# Reading a minibinder's interface with ribosomal protein uL6

The binder covers a patch of large ribosomal subunit protein uL6, from the Terrabacteria group, where strands display methionine and threonine among charged side chains and an acidic loop lies nearby.

Target sequence: MSRIGYRKVVLPEGVEVKRDGDMVTVKGAKGTLTREFSPMIKMNINDNIVTFEPTGKYDNKERAMHGTMRANFNNMVEGVTNGFSKTLKLVGVGYRAQAKGSNLTLNVGYSNPVEIAINDDLTVETPNNTTINISGINKQFVGDFAAKVRAVRSPEPYKGKGIRYENEIVRRKEGKTGK

Starting binder, 65 residues: PPNYDFFDVIAFLKEPKNDFSNDQLRGVLRLNRRIGAPFRRHVRRVIGPERFDALMRRVEAVAAQ

Folding the sequences together gives this model.
């Protein structure tokens, strides 16, 4: 059965895993992540191979948890090894973004600029004033911040003005003109 | 602030005589922010509710600085 939960996770060189009860810590070149894992699914660590073994009847709830736990663990390994990133693009005349220090400033058509704090779990860069690069080792933190920034001015369907993911397809209404 | 991992903090706290300096508490604050409720549940289990409440009061005081 080729379910995601059954797929082994091969730890890259330099990645260390420690456990204390249900708390699992993964350490790698880019940092350290800790997450709570349910004991319903047994985590087996043998050398550099980590597997997830169901302990019950493997009903729908356990099957879902099995896949989720393996995916969450794999994301921790990838995060501390390679990291995660999202890139946002600003579309619209006069729209601009600037990351400076621990603050991201967005000028996206409101009367005042929008200021968003950047915590030390994330790196936010503006290589030009219409591009925002967001990176970090915690996949959820990167995704949540990217979504928060996009939500400030999500793309509109006529001209596509707003903040979007770099590869986002924005559905647009046919024939609309910029009146 | 210090970049403690979870196990470093737990090992330090398992010794009842150990106490964090204010700089060290900033590292604990960082972990509390990153992990959330599971961190607090586990620490409370390890050190007991009295030491846990005292620790968290100091962590919150450092966060207000």
């Amino acid at each position: 059965m080729s379910r995601i939960g059954y797929r082994k996770v091969v730890l890259p060189e330099g990645v260390e895993v420690k456990r204390d009860g249900d708390m699992v810590t993964v350490k790698g070149a880019k940092g350290t992540l800790t997450r709570e894992f349910s004991p319903m699914i047994k985590m087996n660590i043998n050398d550099n191979i980590v597997t997830f073994e169901p302990t019950g009847k493997y009903d729908n709830k356990e099957r879902a948890m099995h896949g989720t736990m393996r995916a969450n663990f794999n994301n921790m390994v990838e995060g501390v090894t390679n990291g995660f990133s999202k890139t946002l693009k600003l579309v619209g005349v006069g729209y601009r973004a600037q990351a400076k220090g621990s603050n991201l400033t967005l000028n996206v058509g409101y009367s005042n600029p929008v200021e968003i704090a950047i915590n030390d779990d994330l790196t936010v860069e503006t290589p030009n004033n219409t591009t925002i690069n967001i990176s970090g080792i915690n996949k959820q933190f990167v995704g949540d911040f990217a979504a928060k920034v996009r939500a400030v001015r999500s793309p509109e369907p006529y001209k596509g003005k707003g903040i979007r993911y770099e590869n986002e397809i924005v559905r647009r209404k046919e024939g609309k003109t910029g009146k | 602030p210090p970049n403690y991992d979870f196990f470093d903090v737990i090992a330090f706290l398992k010794e009842p005589k150990n106490d964090f300096s204010n700089d060290q508490l900033r590292g604990v604050l960082r972990l509390n922010r990153r992990i959330g409720a599971p961190f607090r549940r586990h620490v409370r289990r390890v050190i007991g509710p009295e030491r846990f409440d005292a620790l968290m009061r100091r962590v919150e005081a450092v966060a207000a600085q």

All structures and effects described here come from computation, not from experiment. Each variant makes one change to the template, meaning the best design so far.

## 1. Binder position 42

Q: His42, in the binder's third helix, hydrogen-bonds to target Asp20 and rests against it and Met23. With arginine in place of His42, is the variant a weaker or stronger partner?

A: Apparently neither, as predicted, so histidine stays. The arginine cannot be placed reliably, leaving the tie unexplained.

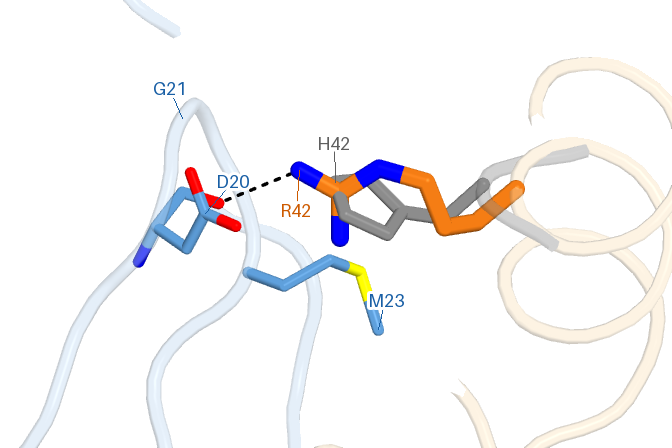
Arginine (orange) in place of His42 (gray), with target Asp20, Gly21 and Met23 in blue. Dashes in these pictures mark polar contacts in a single prediction; some don't hold up in repeat predictions, and the text doesn't count them.

## 2. Binder position 3

Q: Asn3, in a binder loop, has no lasting contact with the target. Which way does affinity move with arginine in place of Asn3?

A: Nowhere; predicted affinity stays put, and so does the template. Arg3 hydrogen-bonds to the backbone of target Asp120, and binder Arg30 gains a salt bridge to target Asp121. Added contacts alone do not guarantee a gain.

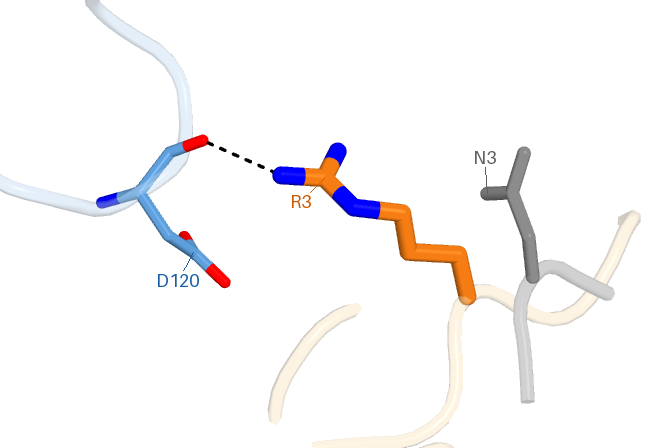
Arginine in place of Asn3, with target Asp120.

## 3. Binder position 7

Q: Phe7, in the first helix, lies against target Lys18, Arg19, Asp20 and Thr25. Where does the variant with isoleucine in place of Phe7 stand?

A: Ahead of the template in predicted binding, so Ile7 is carried forward. It touches target Lys18 and Thr25, while binder Asp5 gains a salt bridge to target Lys27. A smaller, branched side chain may let this end of the binder settle better against the strands.

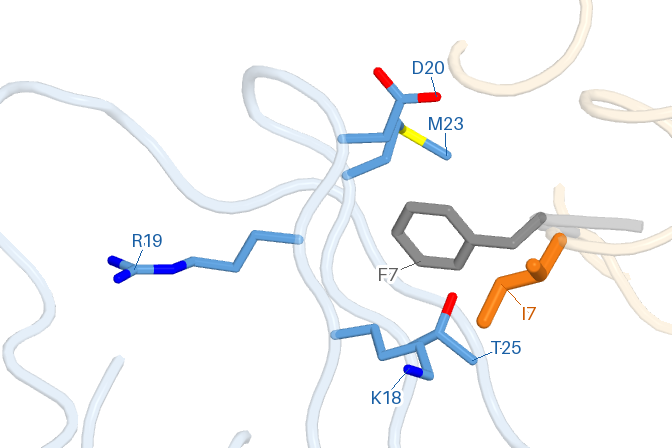
Isoleucine in place of Phe7, with target Lys18, Arg19, Asp20 and Thr25.

## 4. Binder position 30

Q: Arg30, in the second helix, forms a salt bridge with target Asp120. Does lysine in place of Arg30 make a weaker or stronger partner?

A: Neither, by prediction, and arginine is kept. Lysine forms the same bridge, suggesting that either positive side chain serves here.

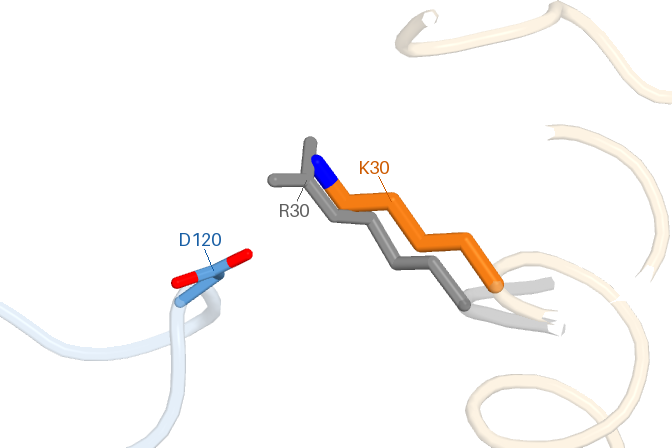
Lysine in place of Arg30, with target Asp120.

## 5. Binder position 6

Q: Phe6, in the first helix, sits against target Met23 and Thr34. Which direction does affinity take with leucine in place of Phe6?

A: Downward, in the prediction, so Phe6 remains. Leucine's placement is uncertain. Although hydrophobic, it may cover this surface less well than a flat aromatic ring.

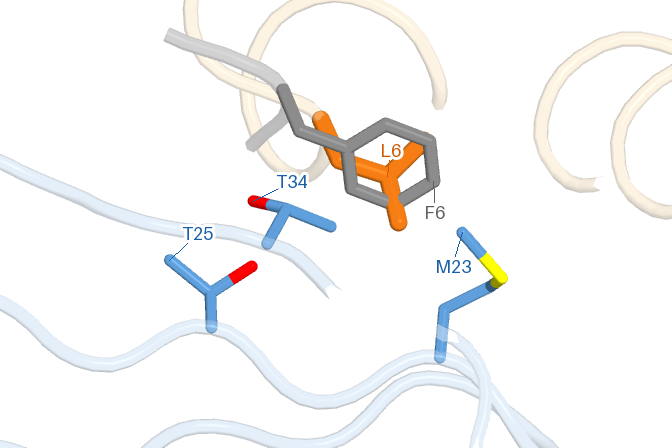
Leucine in place of Phe6, with target Met23, Thr25 and Thr34.

## 6. Binder position 7

Q: Ile7 touches target Lys18 and Thr25. Where does tryptophan in place of Ile7 leave the variant?

A: Behind the template in computed binding, so Ile7 stays. No dependable arrangement emerges for tryptophan. Both aromatic residues trail isoleucine, which suggests a preference for a compact side chain.

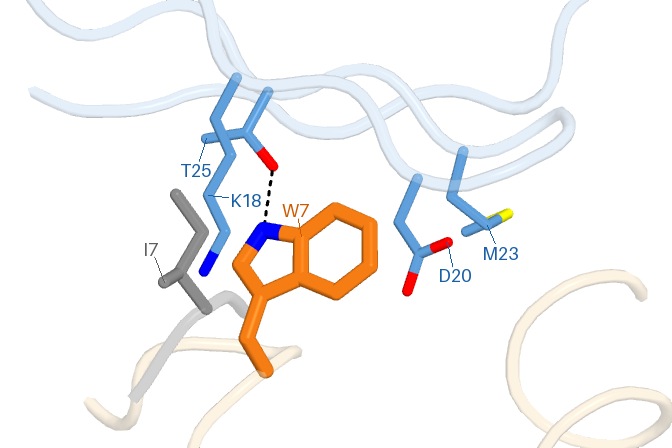
Tryptophan in place of Ile7, with target Lys18, Asp20, Met23 and Thr25.

## 7. Binder position 38

Q: Pro38, in the third helix, nestles against target Met23 and Glu36. Is the variant with histidine in place of Pro38 a weaker or stronger partner?

A: Much weaker, the prediction says, and proline is retained. Histidine's contacts cannot be established, but its larger, polar ring may fit poorly where proline sits.

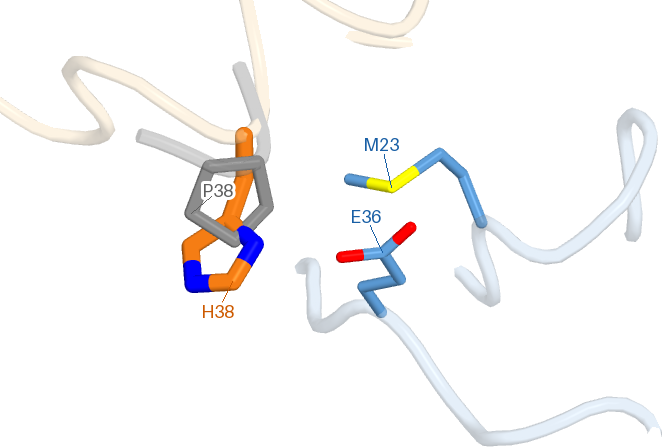
Histidine in place of Pro38, with target Met23 and Glu36.

## 8. Binder position 6

Q: The Phe6 ring meets target Met23 and Thr34. Which way does affinity move with tryptophan in place of Phe6?

A: Sharply downward, as computed, so Phe6 stays. The modelling does not settle on a position for tryptophan. With both smaller leucine and larger tryptophan losing ground, phenylalanine's particular size and shape probably matter.

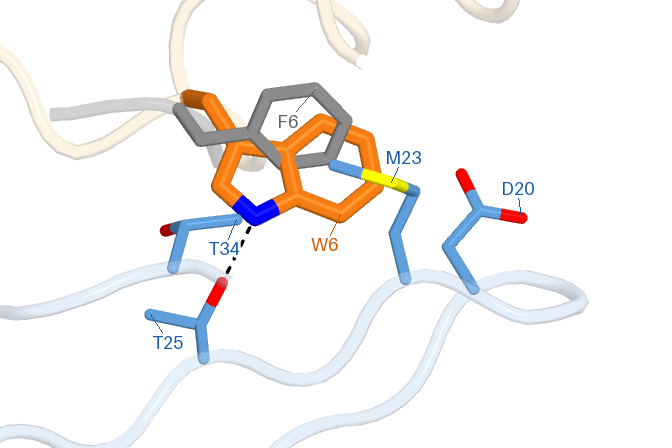
Tryptophan in place of Phe6, with target Asp20, Met23, Thr25 and Thr34.

## 9. Binder position 38

Q: Pro38 contacts Met23 and Glu36 on the target's strands. Where does the variant with isoleucine in place of Pro38 stand?

A: Far behind the template in predicted binding, and it is dropped. Its geometry is uncertain. Since polar and hydrophobic replacements both fare badly, proline's compact ring or its restraint on the backbone may be what counts.

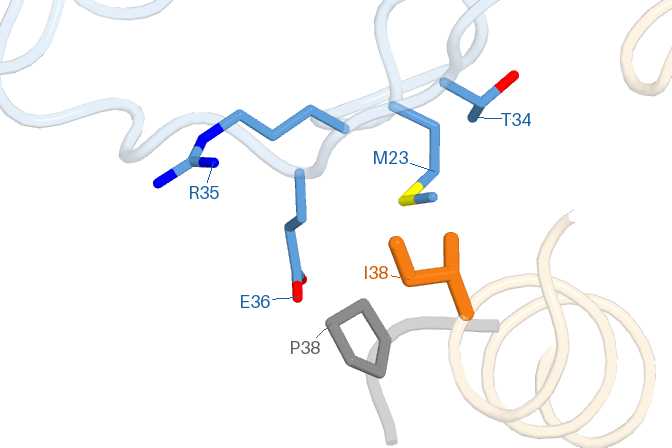
Isoleucine in place of Pro38, with target Met23, Thr34, Arg35 and Glu36.

## 10. Binder position 34

Q: Arg34, in the second helix, leans on target Asp121 and forms a salt bridge with it. Does asparagine in place of Arg34 give a weaker or stronger partner?

A: Much stronger, it appears from the prediction, and Asn34 joins the template. It hydrogen-bonds to target Asp121 and touches target Phe141. Binder Arg33 now meets target Asn119, and binder Ile35 meets target Met23. The shorter side chain may let the helix seat more snugly, outweighing the lost bridge.

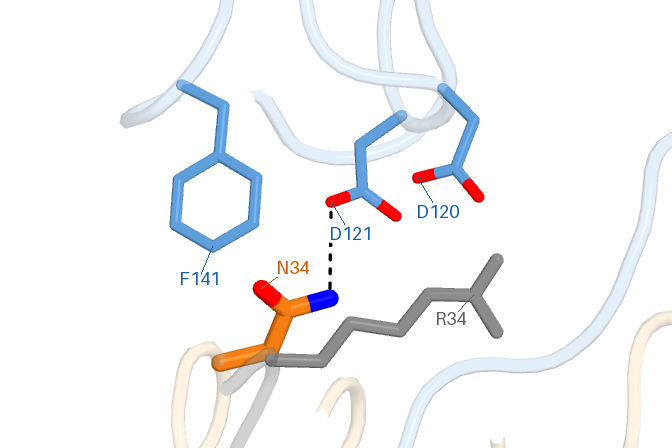
Asparagine in place of Arg34, with target Asp120, Asp121 and Phe141.

## 11. Binder position 3

Q: In the template carrying Ile7 and Asn34, Asn3 makes no consistent target contact. Which direction does affinity take with arginine in place of Asn3?

A: Upward, as predicted, so Arg3 is adopted. It lies against target Asp120, hydrogen-bonds to its backbone, and forms salt bridges with it and Asp121. Binder Arg30 loses its bridge to target Asp120.

This change was neutral in variant 2. The intervening changes may have positioned the binder so that Arg3 can reach the acidic side chains.

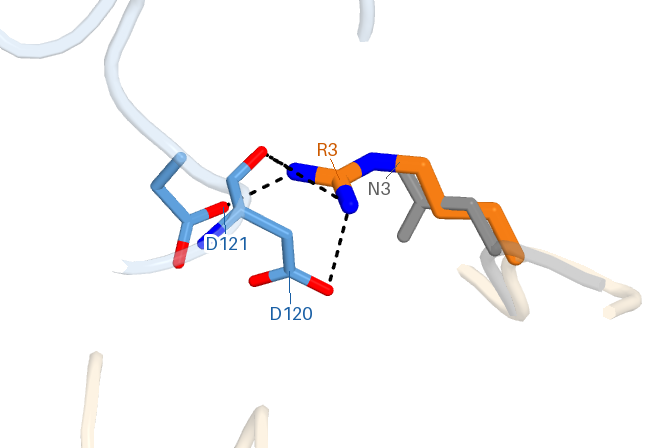
Arginine in place of Asn3, with target Asp120 and Asp121.

## 12. Binder position 34

Q: Asn34 hydrogen-bonds to target Asp121 and rests on target Phe141. Where does glutamine in place of Asn34 put the variant?

A: Behind the template in modelled binding, so Asn34 stays. Glutamine still touches Phe141 but loses the hydrogen bond. Target Asp120 also loses its salt bridges to binder Arg3 and Arg33, and its packing with Arg3. An extra methylene probably misplaces the amide and unsettles its neighbours.

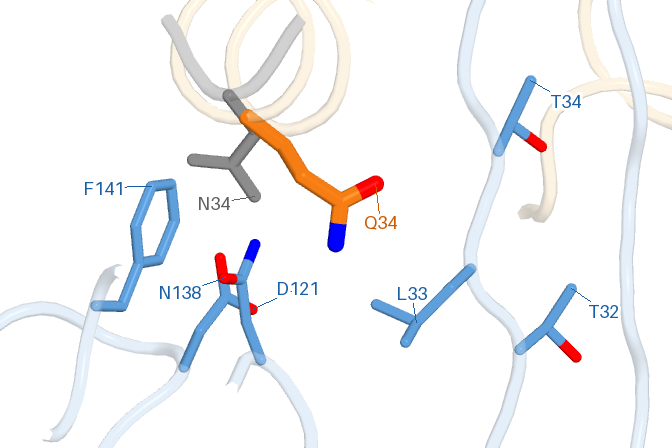
Glutamine in place of Asn34, with target residues including Thr34, Asp121 and Phe141.

## 13. Binder position 42

Q: His42 still touches target Asp20 and Met23, hydrogen-bonding to the former. In the present template, does arginine in place of His42 make a weaker or stronger partner?

A: Much weaker, by prediction, so histidine remains. Arg42 forms a salt bridge with Asp20 but gives up histidine's packing. Binder Arg30 gains contact with target Asp121, while binder Asp5 loses its bridge to target Lys27 and binder Ile35 leaves target Met23.

The same change was neutral in variant 1. Those Asp5 and Ile35 contacts have formed since then, so this template may have more to lose by accommodating a long side chain.

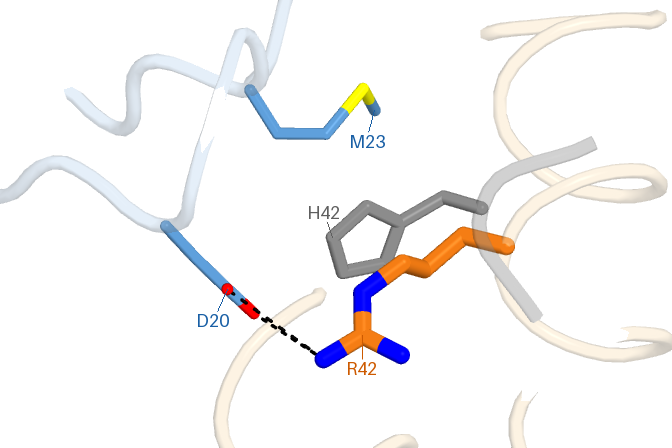
Arginine in place of His42, with target Asp20 and Met23.

## 14. Binder position 34

Q: Asn34 engages target Asp121 and Phe141, and the template now carries Arg3. Which way does affinity move with arginine in place of Asn34?

A: Steeply downward, as computed, and Asn34 is kept. Arginine regains its packing and salt bridge with Asp121 but leaves Phe141. Binder Arg33 loses its bridges to target Asp120 and Asp121, and binder Arg3 no longer lies against Asp120. A long, positive side chain here may compete with the other arginines for the acidic loop.

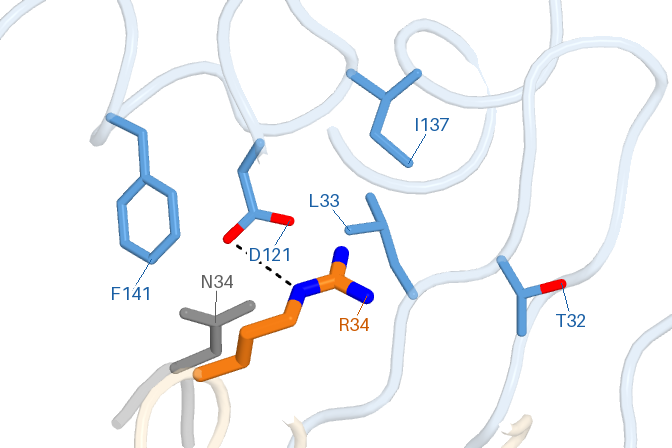
Arginine in place of Asn34, with target residues including Asp121, Ile137 and Phe141.

## 15. Binder position 33

Q: Arg33, in the second helix, forms salt bridges with target Asp120 and Asp121. Where does the variant with glutamate in place of Arg33 stand?

A: Far behind the template in predicted binding, so Arg33 stays. Glutamate finds no stable target contact, and binder Ile35 loses touch with target Met23. Reversing the charge probably turns attraction to the acidic loop into repulsion.

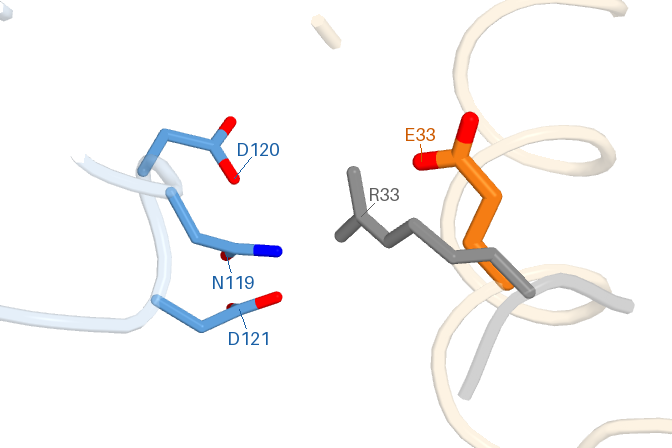
Glutamate in place of Arg33, with target Asn119, Asp120 and Asp121.

## What this target wants from a binder

The best design is variant 11, with arginine in place of Asn3, isoleucine in place of Phe7 and asparagine in place of Arg34. Its predicted binding is far better than the starting design's, and its interface is modelled with confidence.

Final sequence: PPRYDFIDVIAFLKEPKNDFSNDQLRGVLRLNRNIGAPFRRHVRRVIGPERFDALMRRVEAVAAQ

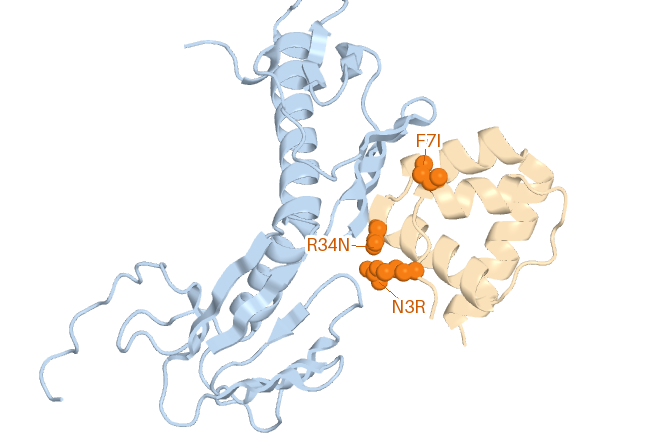
The final complex, with the target pale blue, the binder pale orange and side chains that differ from the start as orange spheres.

Along the strands, the predictions favor closely fitted shapes: binder Phe6 against target Met23 and Thr34, compact Ile7 against target Lys18 and Thr25, Pro38 against target Met23 and Glu36, and His42 against target Asp20 and Met23. Binder Ile35 adds hydrophobic contact, while binder Asp5 and Arg41 pair with target Lys27 and Glu36 respectively, though these positions are untested.

At the target's acidic loop, Asp120 and Asp121, the predictions favor positive side chains at binder positions 3 and 33, with arginine and lysine comparable at 30 where tested. Beside them, position 34 does best with a short amide that reaches both target Asp121 and Phe141.

The changes to avoid, by these predictions, are leucine or tryptophan at binder position 6, aromatic bulk at 7, negative charge at 33, longer side chains at 34, histidine or isoleucine at 38, and arginine at 42 in the final setting. A salt bridge appears worth having only when the surrounding fit survives it.